Biochemist: The target is an archaeal DNA polymerase sliding clamp: MRLIESSASDTPLPKISYDAKIGLTSTAFDKILGDVQVVSDYLTITATPSKAEFSGKGDSGEVVIDLEKGMEELTDISVEQDSTGTYSLEYLNPIVKAVGTSAGSVTCEYSTAKPLRIEFKVANMGRIHFYLAPRVES

The starting binder is: QSSVSFTLIIDLQFDNGIRVIIIFVKNEDDDDDDDDGLATVFFSRNAGGFFVPRGRRRIRIKNFDEFLRFVIRILRAFQ

Structure prediction before any mutation:
């Protein structure tokens, strides 16, 4: 749907400009997803130039986890414009469990209301990009 | 009414110049949690700095867990 709206070629990668780039350790990302999963089926990522915020809200409560510039867990942050994206944990959790242990860090790239690109760099193999469509509500 | 679909795109870029792009689409129906998915797999090779298509395959996959196992199998096969 939104990831491949007009793909007519044999290599239909979406053309995505990214306002936010967040690098973090795979261990931190896995723990964040596990914590947010307690209260929500969705992960919201909010990014500013100095902070990446991971959150979820449900009937049983709210989880908010901030990674600020300078923390060991936050390995990179580059934000052109404050960005908020919401994505399904139903797909994020299995992806991170399947490939996250093969890479020490993960990079998330997105813009408000646009697909999330998740990059894993795997030593002696190459790299893997996952493109995940957002939940389009506010 | 089974118009709700999920799409996941995976781009595997191997150090040996092989690139595999997988598009997984499944219809999410509220009365069936094992909806069939279709994986379209594009194989290509970097030759002289250009993307050179080598083939395309379409594979029916039962669910998301089976899809991820398929992706891991590809990762190991082209390592």
């Amino acid at each position: 749907m939104r990831l491949i709206e007009s793909s007519a070629s044999d290599t239909p990668l979406p053309k995505i400009s990214y306002d936010a780039k967040i690098g973090l350790t795979s261990t931190a990302f896995d723990k964040i997803l596990g914590d947010v999963q307690v209260v929500s089926d969705y992960l919201t990522i909010t990014a500013t130039p100095s902070k990446a915020e991971f959150s979820g809200k449900g009937d049983s409560g709210e989880v908010v986890i901030d990674l600020e510039k300078g923390m060991e867990e936050l390995t990179d942050i580059s934000v052109e414009q404050d960005s908020t994206g919401t994505y399904s944990l139903e797909y994020l959790n299995p992806i991170v469990k399947a490939v996250g242990t093969s890479a020490g860090s993960v990079t998330c790239e997105y813009s408000t209301a646009k697909p999330l690109r998740i990059e894993f760099k795997v030593a002696n193999m190459g790299r893997i990009h996952f493109y995940l469509a957002p939940r389009v509500e506010s | 009414q089974s118009s709700v679909s999920f799409t996941l795109i995976i781009d595997l870029q191997f150090d040996n110049g092989i690139r595999v792009i997988i598009i997984f689409v499944k219809n999410e129906d509220d009365d069936d949690d094992d909806d069939d998915g279709l994986a379209t797999v594009f194989f290509s090779r970097n030759a002289g700095g250009f993307f050179v298509p080598r083939g395309r395959r379409r594979i029916r996959i039962k669910n998301f867990d089976e899809f991820l196992r398929f992706v891991i199998r590809i990762l190991r096969a082209f390592q």

Structural biologist: All the structures and binding changes here are computed predictions, not measurements.

Biochemist: How does the first step, T7S+L8S+L12A+F14L in the binder, look for binding?

Structural biologist: Unremarkable, with predicted binding about unchanged. The serines give up contacts with target L3, I95 and F130, while A12 and L14 still reach target I128 and M125. New contacts, such as binder L68 against target F130, may compensate. The start remains our reference, the best design so far.

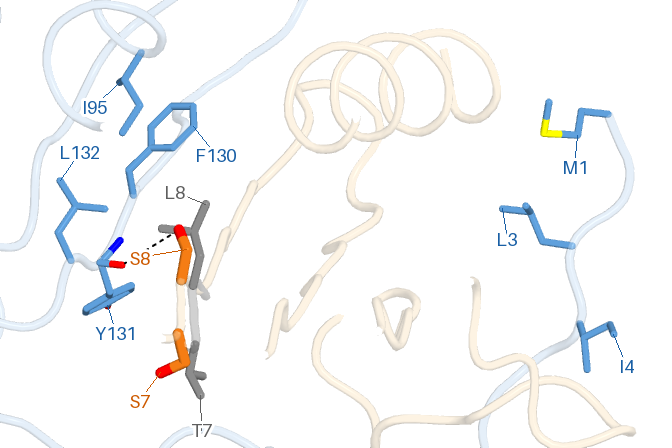
T7S and L8S near target L3, I95 and F130, with old side chains gray, new ones orange and target residues blue. Throughout, dashed lines are the polar contacts of just the one model drawn; some don't hold up in repeat predictions, and the text doesn't count them.

Biochemist: Does the D15N+P53F+R54L+I72L variant hold on more tightly?

Structural biologist: Seemingly yes, by prediction, so it becomes the reference. N15 keeps its backbone hydrogen bond to target M125, L72 only grazes target A98, and binder positions 53 and 54 make no lasting contact. The pose shifts, moving binder F6 from target Y91 onto P14, P115 and Y131. That may explain the gain, but no single mutation can be credited.

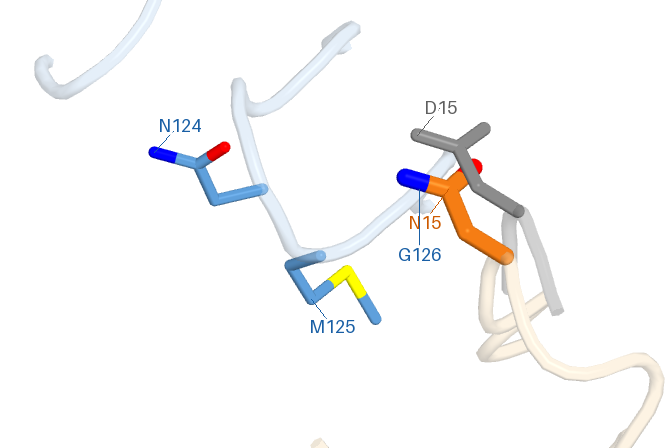
D15N beside target N124, M125 and G126.

Biochemist: Is F6I+T7V an upgrade?

Structural biologist: No, a predicted downgrade. The F6 ring lies against target P14, P115, Y131, L132 and A133, whereas isoleucine finds no stable contact. V7 still meets target Y91, so the missing ring is the likelier cause.

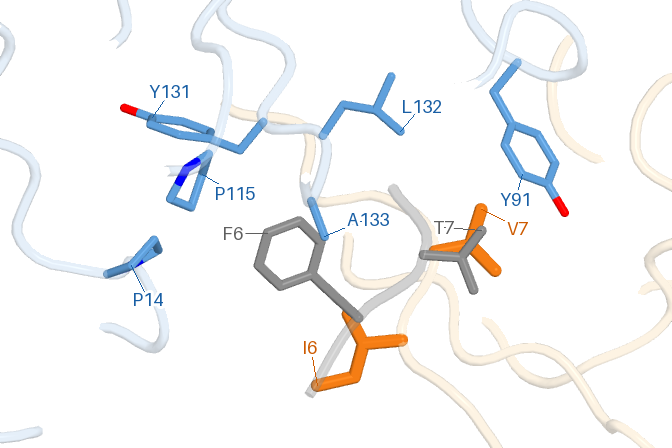
F6I and T7V among target P14, Y91, P115 and Y131.

Biochemist: Rate L8V+F64Y: helps, hurts, or neutral?

Structural biologist: It helps in the prediction, and both mutations join the reference. In the binder's first strand, V8 trades target I95 for Y91 and F130. On the binder's helix, Y64 stays against target Y91 and P94, leaves I95, and adds a hydrogen bond to the Y91 backbone, presumably through its hydroxyl. Either change could contribute.

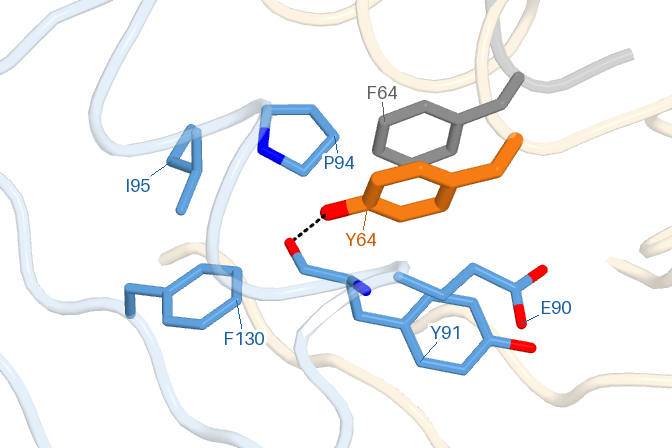
F64Y beside target Y91, P94 and I95.

Biochemist: Does Q13M+F14Q+D35S+Y64F cost us anything in binding?

Structural biologist: Yes, much of the predicted binding is lost, and no reliable pose remains. In the reference, binder D35 and Y64 both hydrogen-bond to target Y91, and F14 covers target M125. Disturbing those bonds while making position 14 polar may weaken both ends of the interface.

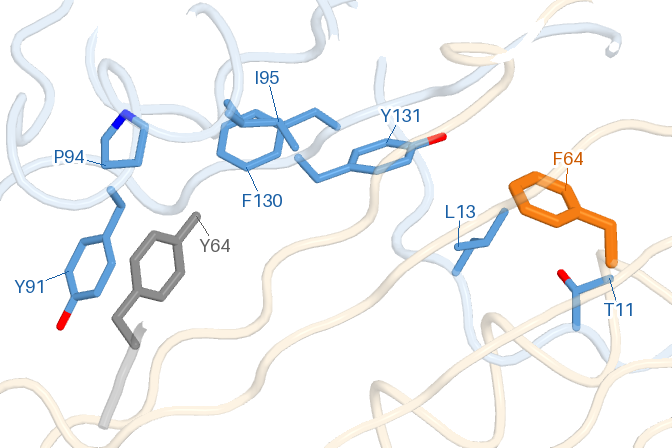
Y64F overlaid on the reference pose, near target Y91 and P94.

Biochemist: How does F6L+D11F+R19Y+L75V look for binding?

Structural biologist: Very poor; predicted binding deteriorates sharply. The binder cannot be placed with confidence, so I can only suspect the loss of the F6 ring and the shortening of L75, which normally reaches the hydrophobic target residues M125 and I128.

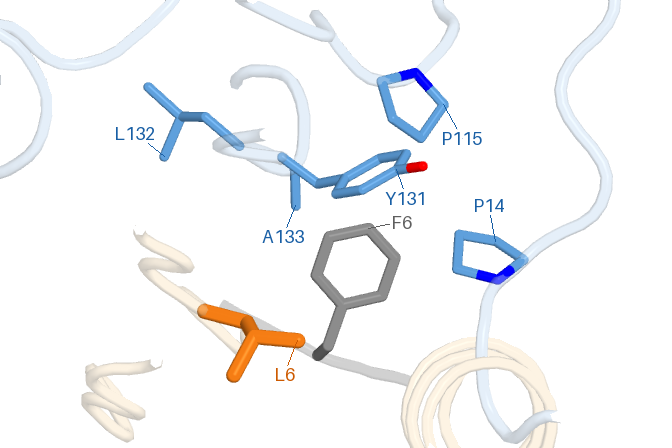
F6L overlaid on the reference pose, near target P14, P115 and Y131.

Biochemist: Does the I9F+Q13F+F14Y+R19I variant grip the target more tightly?

Structural biologist: Seemingly not; its modelled grip loosens greatly, and its position is uncertain. Binder I9 and Q13 normally pair through their backbones with target Y131 and R127. Bulkier side chains along this strand might disrupt that pairing.

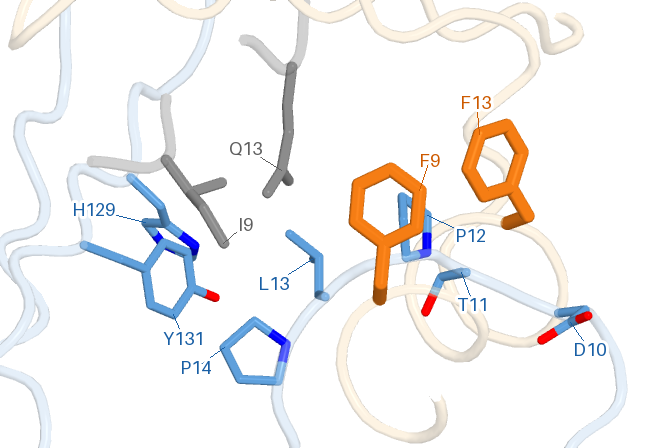
I9F and Q13F overlaid on the reference pose, near target P14, H129 and Y131.

Biochemist: Is F14L+F42L an upgrade?

Structural biologist: No, a computed downgrade. L42 still rests on target P12, but L14 only brushes target M125, which phenylalanine covered. That suggests position 14, although F14L kept this contact and was tolerated among the first step's mutations, so context seems to matter.

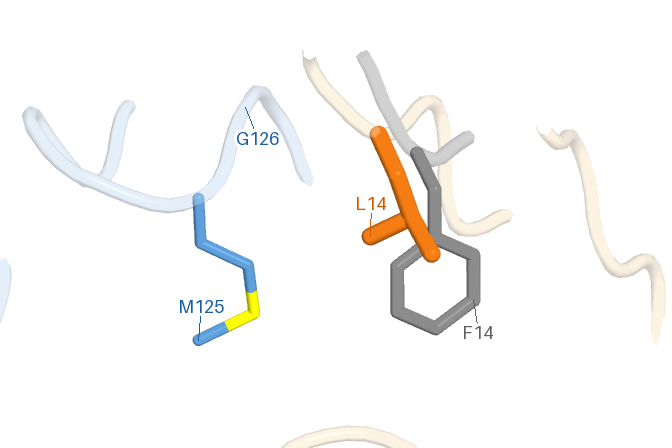
F14L beside target M125 and G126.

Biochemist: Rate F6I+Q13N+L72T+L75I: helps, hurts, or neutral?

Structural biologist: It hurts predicted binding badly, leaving no trustworthy pose. The F6 ring goes again, along with helix leucines that meet target A98, M125 and I128 in the reference. Threonine and isoleucine branch close to the backbone and may fit less well there.

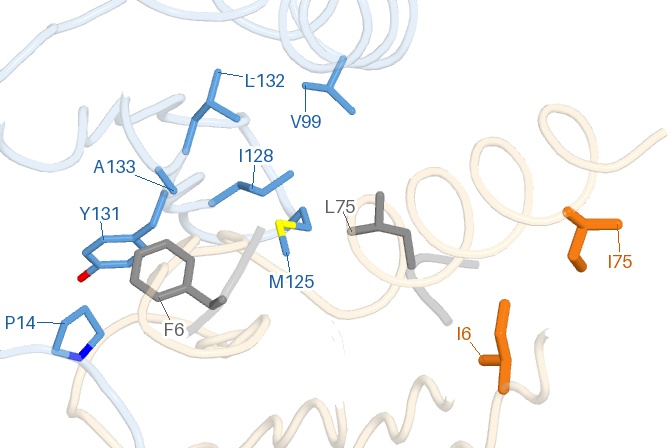
F6I and L75I overlaid on the reference pose, near target P14, M125, I128 and Y131.

Biochemist: Does Q13I+F42Y cost us anything?

Structural biologist: No cost; predicted binding holds, and the reference stays. I13 keeps both the backbone hydrogen bond and the packing with target R127, so glutamine's amide seems dispensable. Y42 sits on target P12 as phenylalanine did.

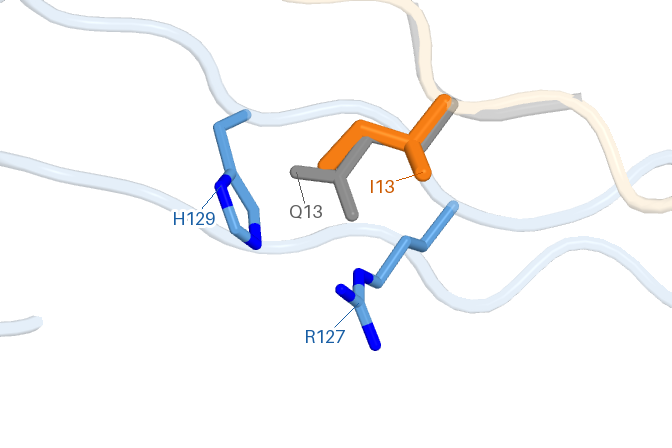
Q13I beside target R127 and H129.

Biochemist: How does F24E+F51Y+L68N+L72M look?

Structural biologist: Very poor; computed binding falls steeply, with no dependable pose. Binder L68 and L72 normally lie against P94 and A98 on the target's helix, a nonpolar surface that asparagine probably suits poorly. Binder F24 hardly meets the target, but a charge there might unsettle the fold.

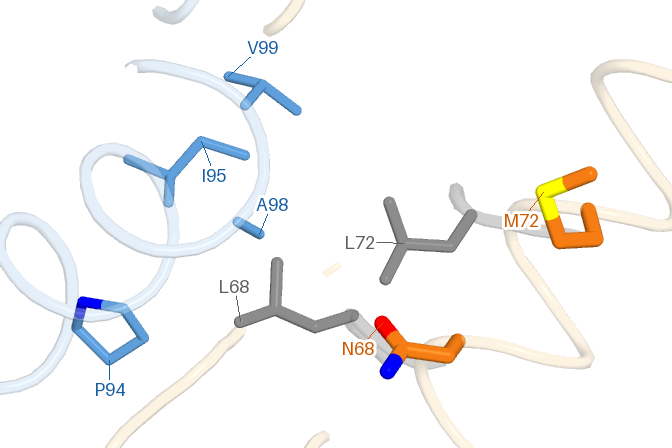
L68N and L72M overlaid on the reference pose, near target P94 and A98.

Biochemist: Does the F6L+D11G variant hold on more tightly?

Structural biologist: Seemingly not; its predicted grip is far looser and its placement unresolved. Besides removing the F6 ring, it puts flexible glycine where the binder's strand pairs with target H129. Either could be responsible.

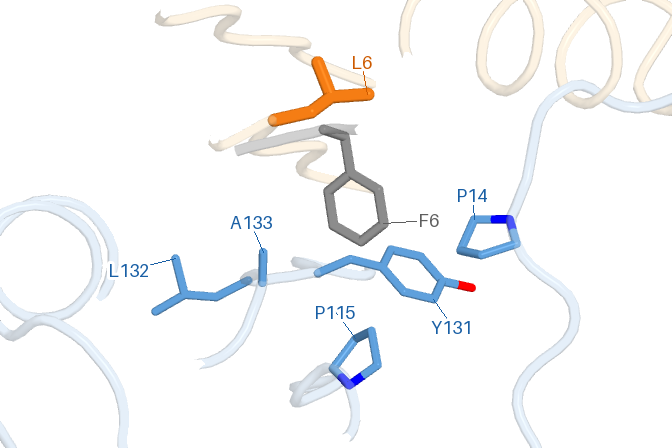
F6L overlaid on the reference pose, beside target P115, Y131 and L132.

Biochemist: Is I9V+Q13I an upgrade?

Structural biologist: No, more of a predicted sidegrade, so it isn't kept. The shorter V9 loses target P14 but stays on Y131, and both positions retain their backbone hydrogen bonds. Valine and isoleucine favor strands, which may explain the tolerance.

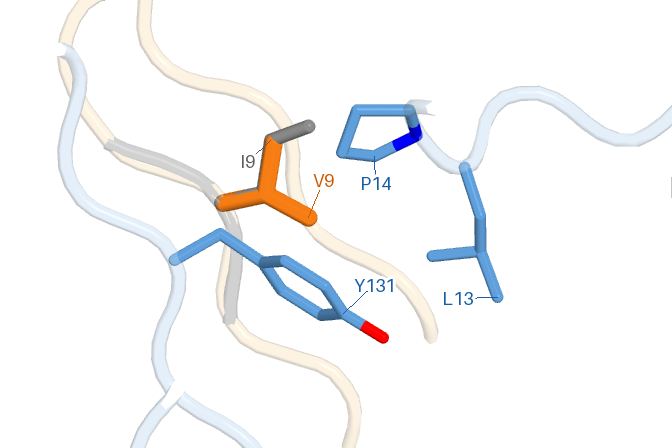
I9V beside target P14 and Y131.

Biochemist: Rate I9L+D11Y+F24V+Y64W: helps, hurts, or neutral?

Structural biologist: It hurts severely in the prediction, and no clear pose emerges. Tryptophan is larger than tyrosine and lacks its hydroxyl, which could spoil the fit at target Y91. The binder residues paired with target Y131 and H129 change too, so the cause stays open.

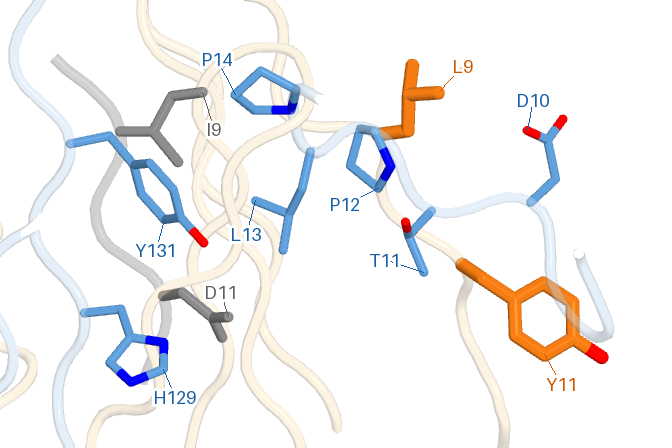
I9L and D11Y overlaid on the reference pose, near target P14, H129 and Y131.

Biochemist: Does Q13I+F14M+Y64R+L72D cost us any binding?

Structural biologist: Yes, predicted binding drops. M14 only skims target M125, the charged D72 scarcely reaches target A98, and binder L75 comes off target M125 and I128. R64 moves its hydrogen bond to the backbone of target E90, and binder K26 gains a salt bridge with that glutamate, but these apparently cannot replace the hydrophobic packing.

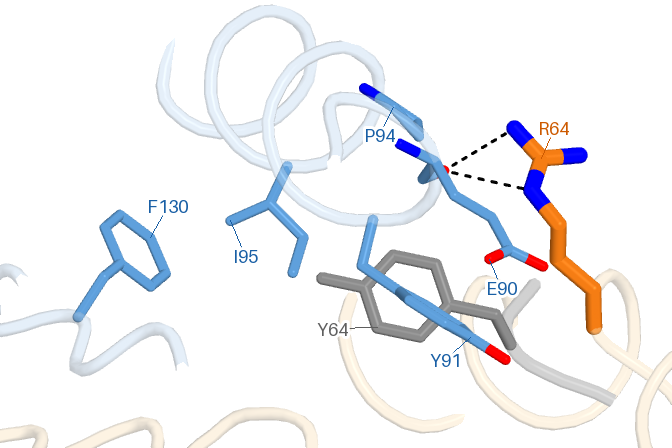
Y64R beside target E90, Y91 and P94.

Biochemist: How does R19Y+I21K+D35H+Y64K look for binding?

Structural biologist: Unremarkable, with predicted binding similar and the reference unchanged. H35 replaces a likely repulsion from target E90 with a hydrogen bond. However, K64 loses the bond to target Y91, and K21 leaves target P12 and L13 for T11. Gains and losses may cancel.

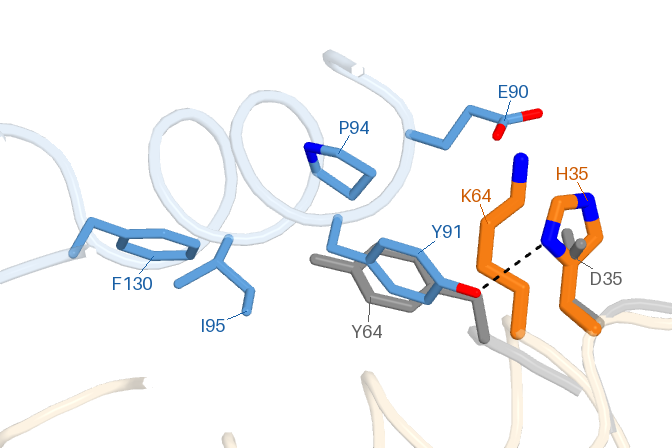
Y64K and D35H near target E90 and Y91.

Biochemist: Does the K26Y+F51Y variant hold on more tightly?

Structural biologist: Seemingly not; its modelled grip stays similar. Before and after, binder position 26 just grazes target Y91 and position 51 has no persistent contact. Binder D35 loses its hydrogen bond to target Y91 but also escapes the like charge of E90.

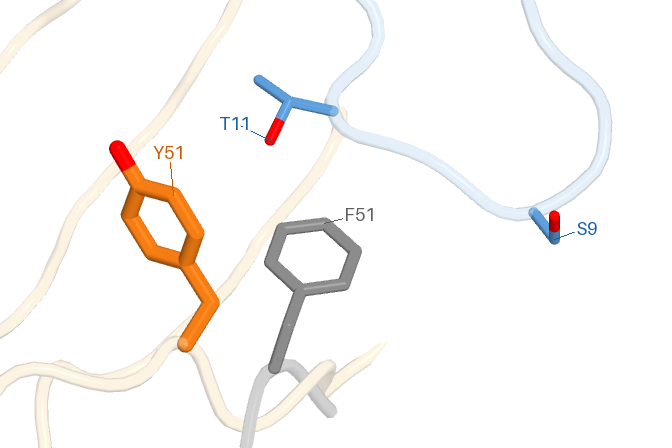
F51Y with target S9 and T11.

Biochemist: Is F14Y+R19N an upgrade?

Structural biologist: No, a large predicted downgrade, without a credible pose. Binder R19 has little target contact, so I suspect the hydroxyl added beside nonpolar target M125. But both steps containing F14Y also replace R19, so the two cannot be separated.

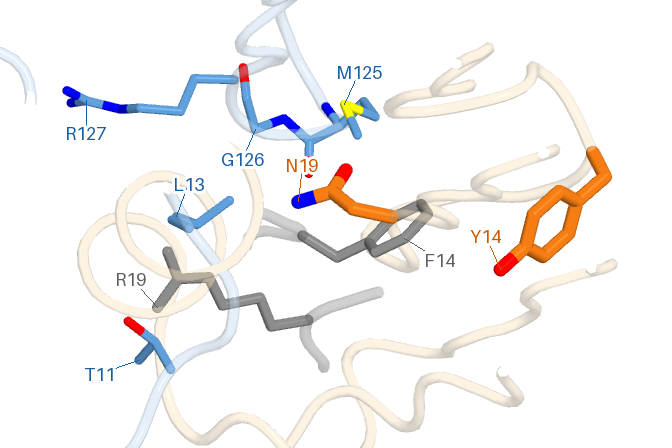
F14Y and R19N overlaid on the reference pose, near target T11, L13 and M125.

Biochemist: Which design comes out best?

Structural biologist: The one carrying L8V+D15N+P53F+R54L+F64Y+I72L, with a confidently modelled interface and far better predicted binding than the start: QSSVSFTVIIDLQFNNGIRVIIIFVKNEDDDDDDDDGLATVFFSRNAGGFFVFLGRRRIRIKNYDEFLRFVLRILRAFQ

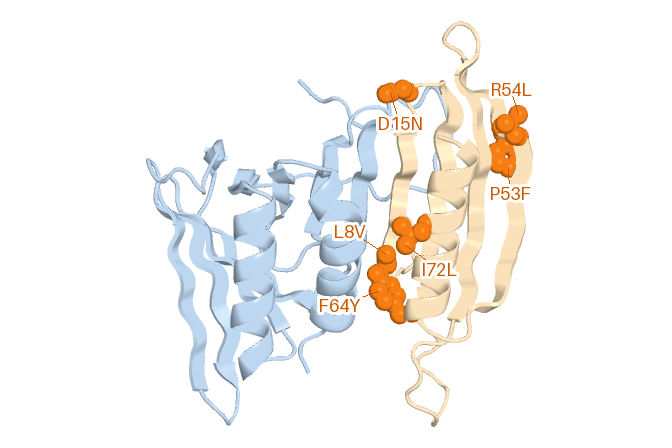
The final complex, with the target pale blue, the binder pale orange and side chains that differ from the start as orange spheres.

Biochemist: So what does this target want from a binder?

Structural biologist: The predictions favor binder residues 7 to 15 pairing, backbone to backbone, along target M125 to A133, with a phenylalanine near each end: F6 against the target's P14, P115 and Y131 rings, and F14 on target M125. Between them, position 9 accepts isoleucine or valine, and 13 glutamine or isoleucine. On the binder's helix, they favor Y64 hydrogen-bonded to target Y91, and leucines at 68, 72 and 75 covering target P94, A98, M125 and I128.

They argue against replacing binder F6 or D11, adding polarity at 14, 68 or 72, and crowding the paired strand with more aromatic rings. Those mutations always come with others, so each warning is an inference.